Student: The target is an HTH tetR-type domain-containing protein from Cytophagales, possibly just one domain of it: MPIQKTTKKEIIATSYQVFRRQGYHRTTLEQLAKATGLTKGVFYHHFKNKEAIMQEVLRTSHSYFSTKVFSIAYQDELPARERMQQMIEASNRILTKDCYGCIFANTALEINHIEKELAQFTRDFFEAWEKAFTHILESEYQPNKARLLAQQIIADIEGSLILVQVHQDKEIIMRAYERTMKHLE

The starting design is a 63-residue minibinder: MTKQEKMDELLAIADELHEAGKEYLREKTDDGDDIDADEFEFLTDLVSPYFDLKKAIEDFFNQ

In silico complex, binder last:
Amino acid sequence: MPIQKTTKKEIIATSYQVFRRQGYHRTTLEQLAKATGLTKGVFYHHFKNKEAIMQEVLRTSHSYFSTKVFSIAYQDELPARERMQQMIEASNRILTKDCYGCIFANTALEINHIEKELAQFTRDFFEAWEKAFTHILESEYQPNKARLLAQQIIADIEGSLILVQVHQDKEIIMRAYERTMKHLE
Amino acid sequence: MTKQEKMDELLAIADELHEAGKEYLREKTDDGDDIDADEFEFLTDLVSPYFDLKKAIEDFFNQ
Repeated sequence: MPIQKTTKKEIIATSYQVFRRQGYHRTTLEQLAKATGLTKGVFYHHFKNKEAIMQEVLRTSHSYFSTKVFSIAYQDELPARERMQQMIEASNRILTKDCYGCIFANTALEINHIEKELAQFTRDFFEAWEKAFTHILESEYQPNKARLLAQQIIADIEGSLILVQVHQDKEIIMRAYERTMKHLE
Repeated sequence: MTKQEKMDELLAIADELHEAGKEYLREKTDDGDDIDADEFEFLTDLVSPYFDLKKAIEDFFNQ
């Protein structure tokens, strides 16, 4: 039984990297099977269609981000400025690790009007991120203002990340992080 | 050795490296059906350079 669970985890992780490189629509189930190096029989035992795989990829990615990044926002024993700085550092390690950007932003732009169930996964992710920033910002701002600033910050980070990919210049997102920290000066 | 045969040899070595990394995860497997954050990070970090290495090998021989 552990080998079967590890095989499913390997399919999810491999598919995550394939979807980031070539997007959801351009990826076929056969390409995912080939990328894992598994036989077709073993692969199709775990997943019958690429929508199910993408749902697991997005769910797992959201859980990963929640554990490594969003949880920092709720460490209320730390000052808000320190929580913001640590959350930015944690997100930067994930988002700029390679050149393929944010799976949630890329997926939202690709599928938002077409794949309602997948679109809900991207909506849930960005709502969780907005809530994390809002929670930190409520130390200094009224709730509605904190929420609008959180949305502005996420837009700045994601827009800057696109420009990092286009120009291959990580300084662009470092400037977005500086702008973010200025909200808690 | 043909270009194709040498390319296939190097791709097989890349596959062996990737499999060795996955064997370490299988030795460290813990509870549940859900992939945890450390497992996800390890596996996705393992897959990324493996894909890049295979791409680089293919590009070199198919230029």

Where do they meet?

Tutor: The structures and outcomes here all come from prediction, and real binding may differ. The binder's second helix lies along a target helix carrying Lys9, Glu10, Ala13, Thr14, Tyr16, Gln17 and Arg21. It also reaches the target's Thr60, Tyr64 and Lys68 on another helix, and Lys97 in a loop. The binder's first helix and the loop after it add contacts near the target's Lys9 and Glu10.

Student: Taking each step against the working design, the best so far, what does changing the binder's Phe51 to Asn do?

Tutor: The modelled interaction gets much weaker. Phe51, on the second helix, rests against the target's Thr14, Gln17, Val18, Arg21 and Ala35, whereas Asn only grazes Ala35. A short polar group probably leaves this greasy patch uncovered.

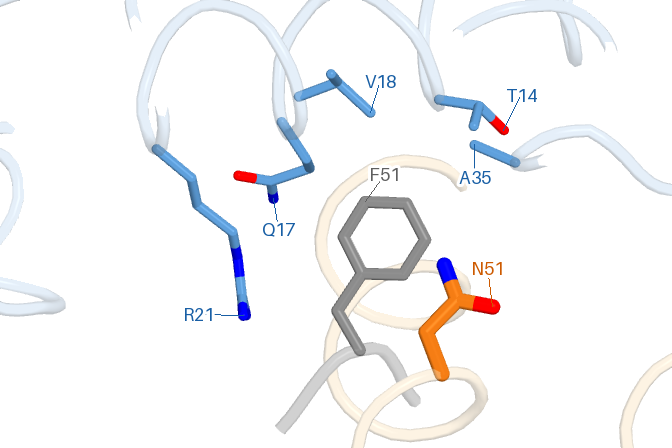
Phe51 to Asn near the target's Gln17, Val18 and Arg21, with the old side chain gray, the new one orange and target residues blue. Here and below, any dashes link polar atoms that lie close in one sampled model; the text counts only contacts that most of the models share.

Student: And Ala37 to Trp, near the start of that helix?

Tutor: It scores far below the working design. Alanine nestles against the target's Tyr64, Thr67 and Lys68. Tryptophan gives up Lys68, reaches Thr60 and Ser63, and hydrogen-bonds to Thr67, but the binder's Phe40 loses Tyr16 and Ser61. The bulky ring may unseat its neighbour.

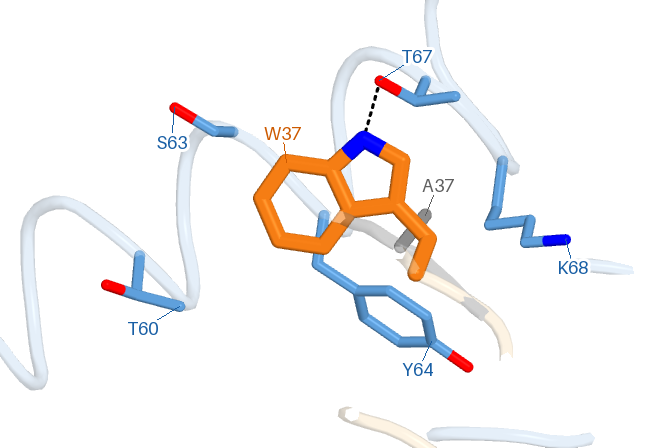
Ala37 to Trp beside the target's Thr60, Tyr64 and Thr67.

Student: What about Phe40 to Ser?

Tutor: That is predicted to be very damaging. The binder's phenyl ring sits among the target's Tyr16, Thr60, Ser61 and Tyr64, while serine merely brushes Thr60 and Tyr64. It presumably leaves a hollow between the target's helices.

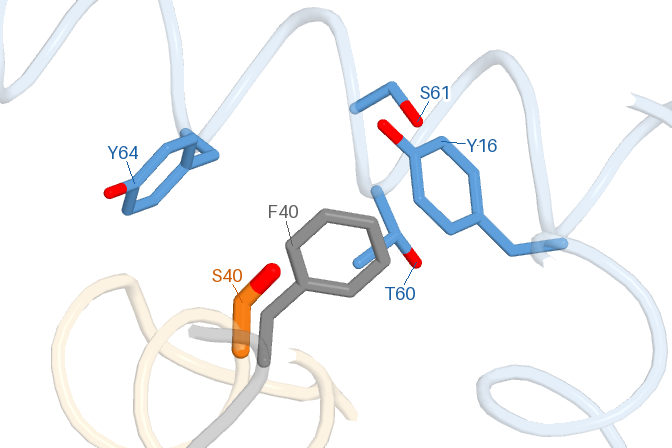
Phe40 to Ser among the target's Tyr16, Thr60, Ser61 and Tyr64.

Student: Next door, Glu39 to Gln?

Tutor: The change is predicted to be tolerated, though it isn't kept. A salt bridge to the target's Lys9 becomes a hydrogen bond, so the negative charge seems dispensable.

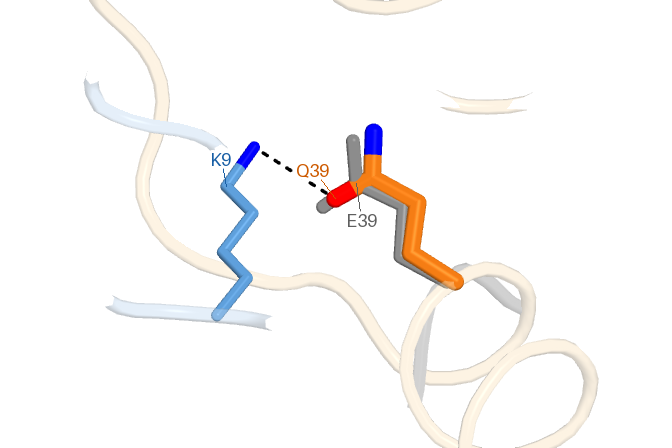
Glu39 to Gln facing the target's Lys9.

Student: And Glu39 to Trp?

Tutor: Again the design scores about level, and Glu39 stays. Tryptophan forfeits the salt bridge but lies against the target's Lys9, Ile12 and Thr60. The added nonpolar contact may offset the lost charge pair.

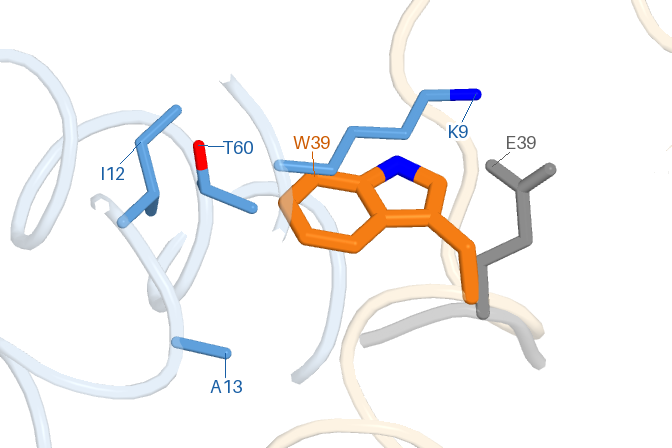
Glu39 to Trp near the target's Lys9, Ile12 and Thr60.

Student: How does Phe40 to His fare?

Tutor: Far below the working design. Histidine retains the target's Thr60 and Tyr64 but misses Tyr16 and Ser61. A smaller, more polar ring apparently fills this pocket poorly.

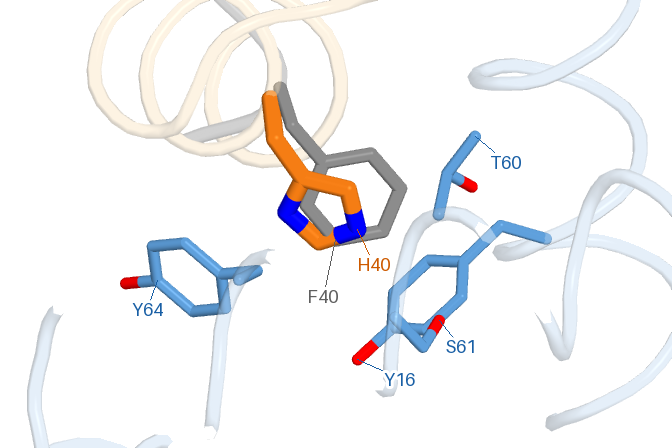
Phe40 to His among the target's Tyr16, Thr60, Ser61 and Tyr64.

Student: What if Leu43 to Ile comes with Thr44 to Val?

Tutor: The modelled interaction weakens. In the middle of the binder's helix, Ile43 keeps the target's Lys9 and Ala13 but lets go of Glu10. Val44 preserves threonine's contacts with Ala13 and Tyr16 and the backbone hydrogen bond to Gln17. Nearby, the binder's Phe40, Asp45 and Val47 lose some contact, suggesting a small shift that can't be assigned to either change.

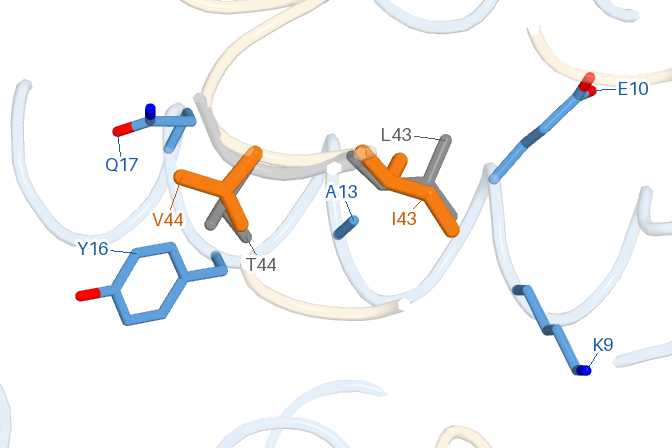
Leu43 to Ile and Thr44 to Val against the target's Glu10, Ala13 and Tyr16.

Student: Ala37 to Ser with Phe40 to Tyr?

Tutor: Together they are predicted to be highly damaging. Ser37 loses the target's Lys68, and Tyr40 hydrogen-bonds to Ser61 but parts from Tyr16. Burying a hydroxyl can cost more than its hydrogen bond repays, though either change could be responsible.

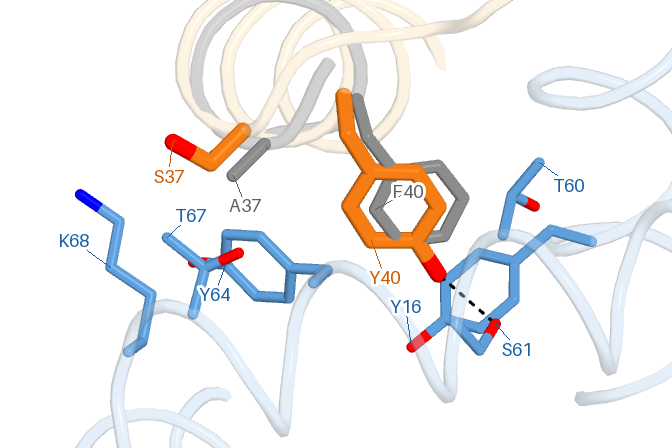
Ala37 to Ser and Phe40 to Tyr near the target's Tyr16, Ser61 and Tyr64.

Student: Then Phe51 to Leu?

Tutor: The modelled interaction gets stronger, and Leu51 enters the working design. Leucine leans on the target's Gln17 and Arg21, covering less than phenylalanine did, while the binder's Asp30 gains a backbone hydrogen bond to Lys9. The local contacts don't explain the gain; perhaps a compact nonpolar group lets the helix settle better.

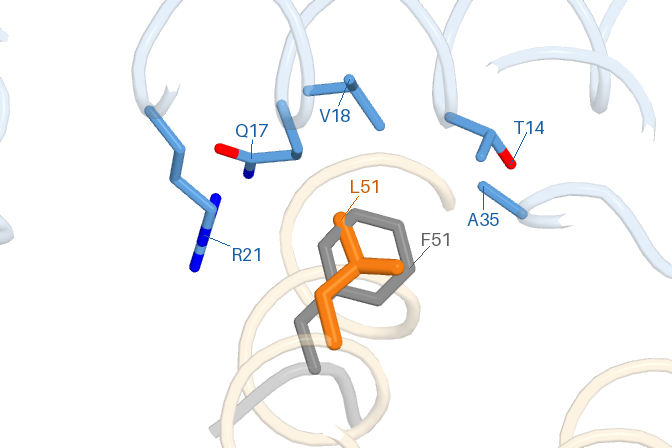
Phe51 to Leu near the target's Gln17, Val18 and Arg21.

Student: One helical turn back, Val47 to Ala?

Tutor: The prediction is essentially unchanged, so valine remains. Alanine still touches the target's Thr14 but no longer Gln17, which suggests that valine's extra bulk contributes little.

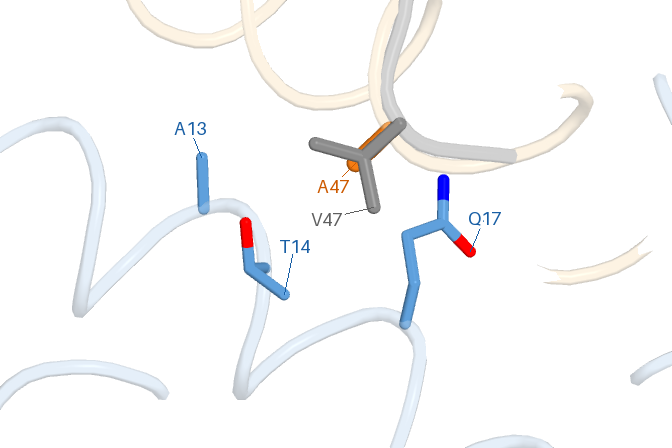
Val47 to Ala beside the target's Thr14 and Gln17.

Student: What happens with Leu51 to Thr?

Tutor: It scores far below the working design. Threonine loses the target's Gln17 and hardly reaches Arg21, and the binder's Ser48 loses its backbone hydrogen bond to that arginine. Like asparagine, it is probably too short and polar here.

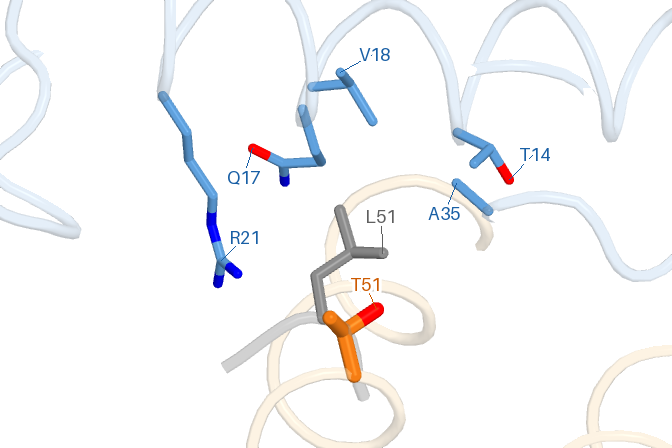
Leu51 to Thr near the target's Gln17 and Arg21.

Student: Phe40 to Asp together with Val47 to Ile?

Tutor: The pair is predicted to be severely damaging. The model cannot place the binder reliably, so there are no new contacts to read. A charge in the pocket by the target's Tyr16 and Tyr64 is the likely cause, given the other results at position 40, but Ile47 isn't tested alone.

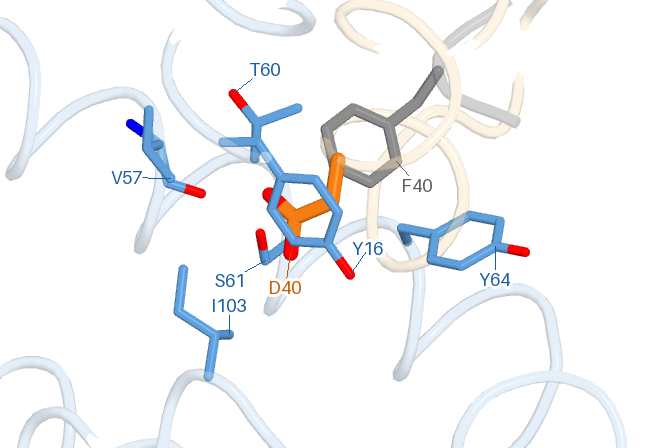
Phe40 to Asp, laid onto the earlier design's pose, near the target's Tyr16, Thr60 and Tyr64.

Student: How about Gly32 to Ser, in the binder's loop, with Leu43 to Tyr?

Tutor: This step is predicted to be advantageous, and both changes are carried forward. Glycine only skimmed the target's Lys9; Ser32 makes a backbone hydrogen bond to it, and the neighbouring Asp33 now meets Lys8. Leu43 by this point touches only Lys9, whereas Tyr43 lies across Glu10 and Ala13. A better anchored loop, a broader side chain on the helix, or both could account for it.

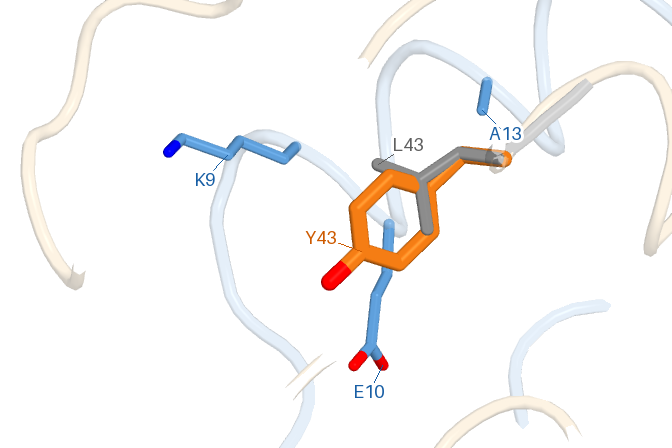
Leu43 to Tyr near the target's Lys9, Glu10 and Ala13.

Student: Leu25 to His and Thr44 to Ser?

Tutor: The modelled interaction gets weaker. Position 25, on the binder's first helix, has no lasting target contact either way. Ser44 keeps the target's Tyr16 and the backbone bond to Gln17 but loses Ala13. Threonine's methyl may matter, or histidine may disturb the binder's own fold.

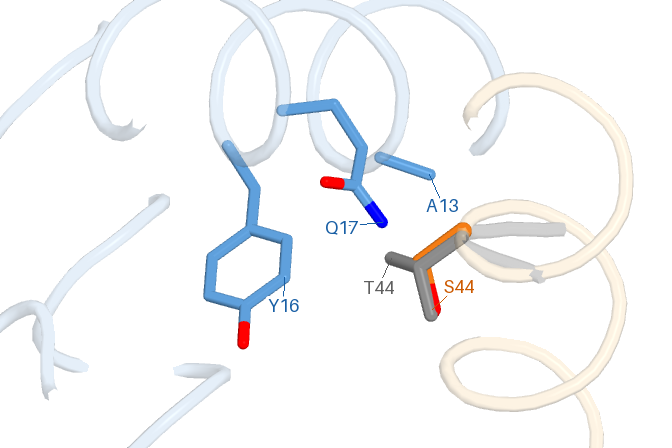
Thr44 to Ser against the target's Ala13, Tyr16 and Gln17.

Student: What does Asp45 to Pro do?

Tutor: It drops far below the working design. Aspartate forms a salt bridge with the target's Lys97, while proline barely reaches Lys97 or Gln17. The binder's Glu41 also loses its bridges to Arg93 and Lys97, gaining one to Lys68. Proline lacks the backbone NH a helix needs, so distortion probably compounds the lost charge.

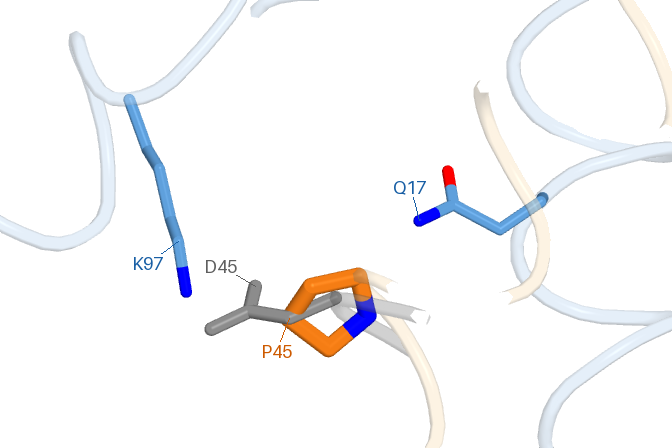
Asp45 to Pro near the target's Gln17 and Lys97.

Student: Further along the helix, Ser48 to Asp with Tyr50 to Trp?

Tutor: These are predicted to be damaging together. Asp48 turns serine's side-chain hydrogen bond with the target's Arg21 into a salt bridge, but sits close to the target's Asp98, where repulsion may outweigh that gain. Trp50, like tyrosine, only skirts the surface near Ala35, and the binder's Leu51 slips from Val18, a contact it has in the working design. Neither change is isolated.

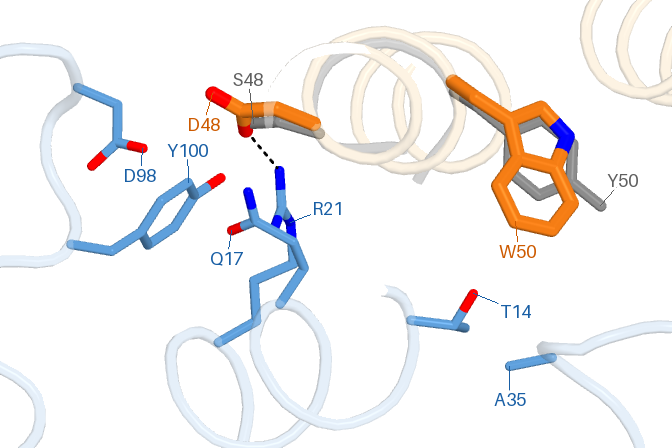
Ser48 to Asp and Tyr50 to Trp near the target's Arg21, Ala35 and Asp98.

Student: And Asp33 to Glu with Val47 to Gln?

Tutor: The combination scores below the working design. Glu33 trades the target's Lys8 for Lys5. Gln47 adds contact with Ala13 and a hydrogen bond to Thr14, yet the binder's Glu41 loses its hydrogen bond to Tyr64 and its bridge to Arg93. Those distant losses may matter, but which change causes them is unclear.

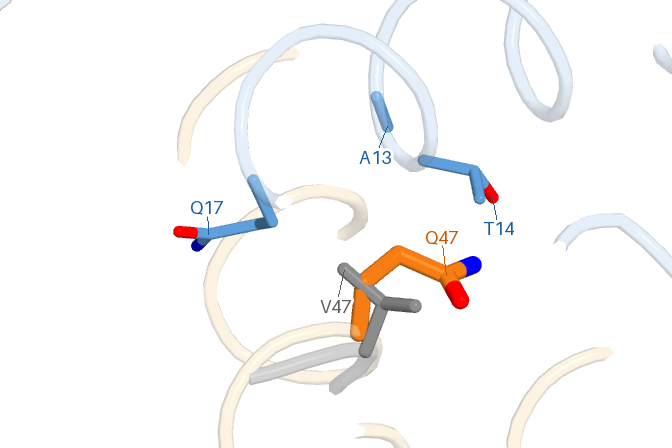
Val47 to Gln beside the target's Ala13, Thr14 and Gln17.

Student: What of His18 to Phe with Asp34 to Glu?

Tutor: They are predicted to be tolerated, without improvement, and aren't retained. On the binder's first helix, Phe18 just grazes the target's Thr14, Ala35 and Thr36, where histidine had no stable contact. In the loop, Glu34 gains a salt bridge to the target's Arg59, while Ser32 loses its bond to Lys9. These may cancel.

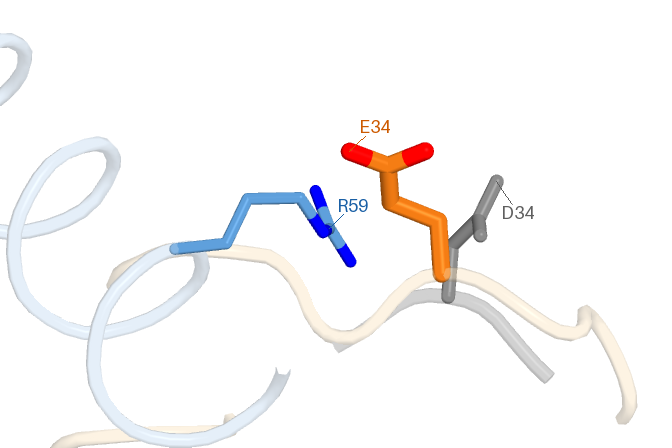
Asp34 to Glu facing the target's Arg59.

Student: Which design comes out best overall?

Tutor: The one combining Phe51 to Leu, Gly32 to Ser and Leu43 to Tyr. It scores above the start, with a confidently predicted interface: MTKQEKMDELLAIADELHEAGKEYLREKTDDSDDIDADEFEFYTDLVSPYLDLKKAIEDFFNQ

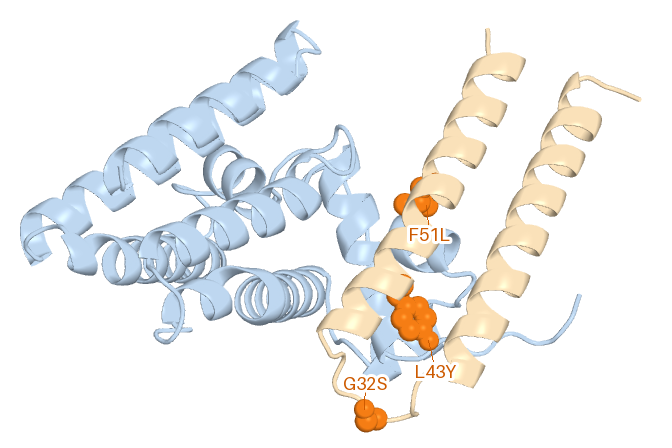
The whole final complex, with the target pale blue, the binder pale orange and the side chains that differ from the start as orange spheres.

Student: So what does this target want from a binder?

Tutor: The predictions favor a helix with nonpolar anchors at binder positions 40 and 51. Phe40 fills the pocket by the target's Tyr16 and Tyr64, and every design replacing it scores far lower. At 51, leucine does best against the target's Gln17, Val18 and Arg21, ahead of phenylalanine and well ahead of short polar residues. Small Ala37 suits the surface at Tyr64, and Thr44 is worth keeping opposite Ala13. Tyr43 and Ser32 are favored as a pair.

Around these, the binder's acidic Glu41, Asp45 and Asp52 meet the target's Arg93, Lys97 and Arg21, with neutral Ser48 also bonding to Arg21. Position 39 accepts varied side chains, and 47 can shrink to alanine.

The predictions argue against polar replacements at the anchors, a bulky ring at 37, proline at 45 and, less certainly, an acid near the target's Asp98. They also caution against judging a change by its new contacts alone, since several that add a hydrogen bond or salt bridge belong to designs that score lower.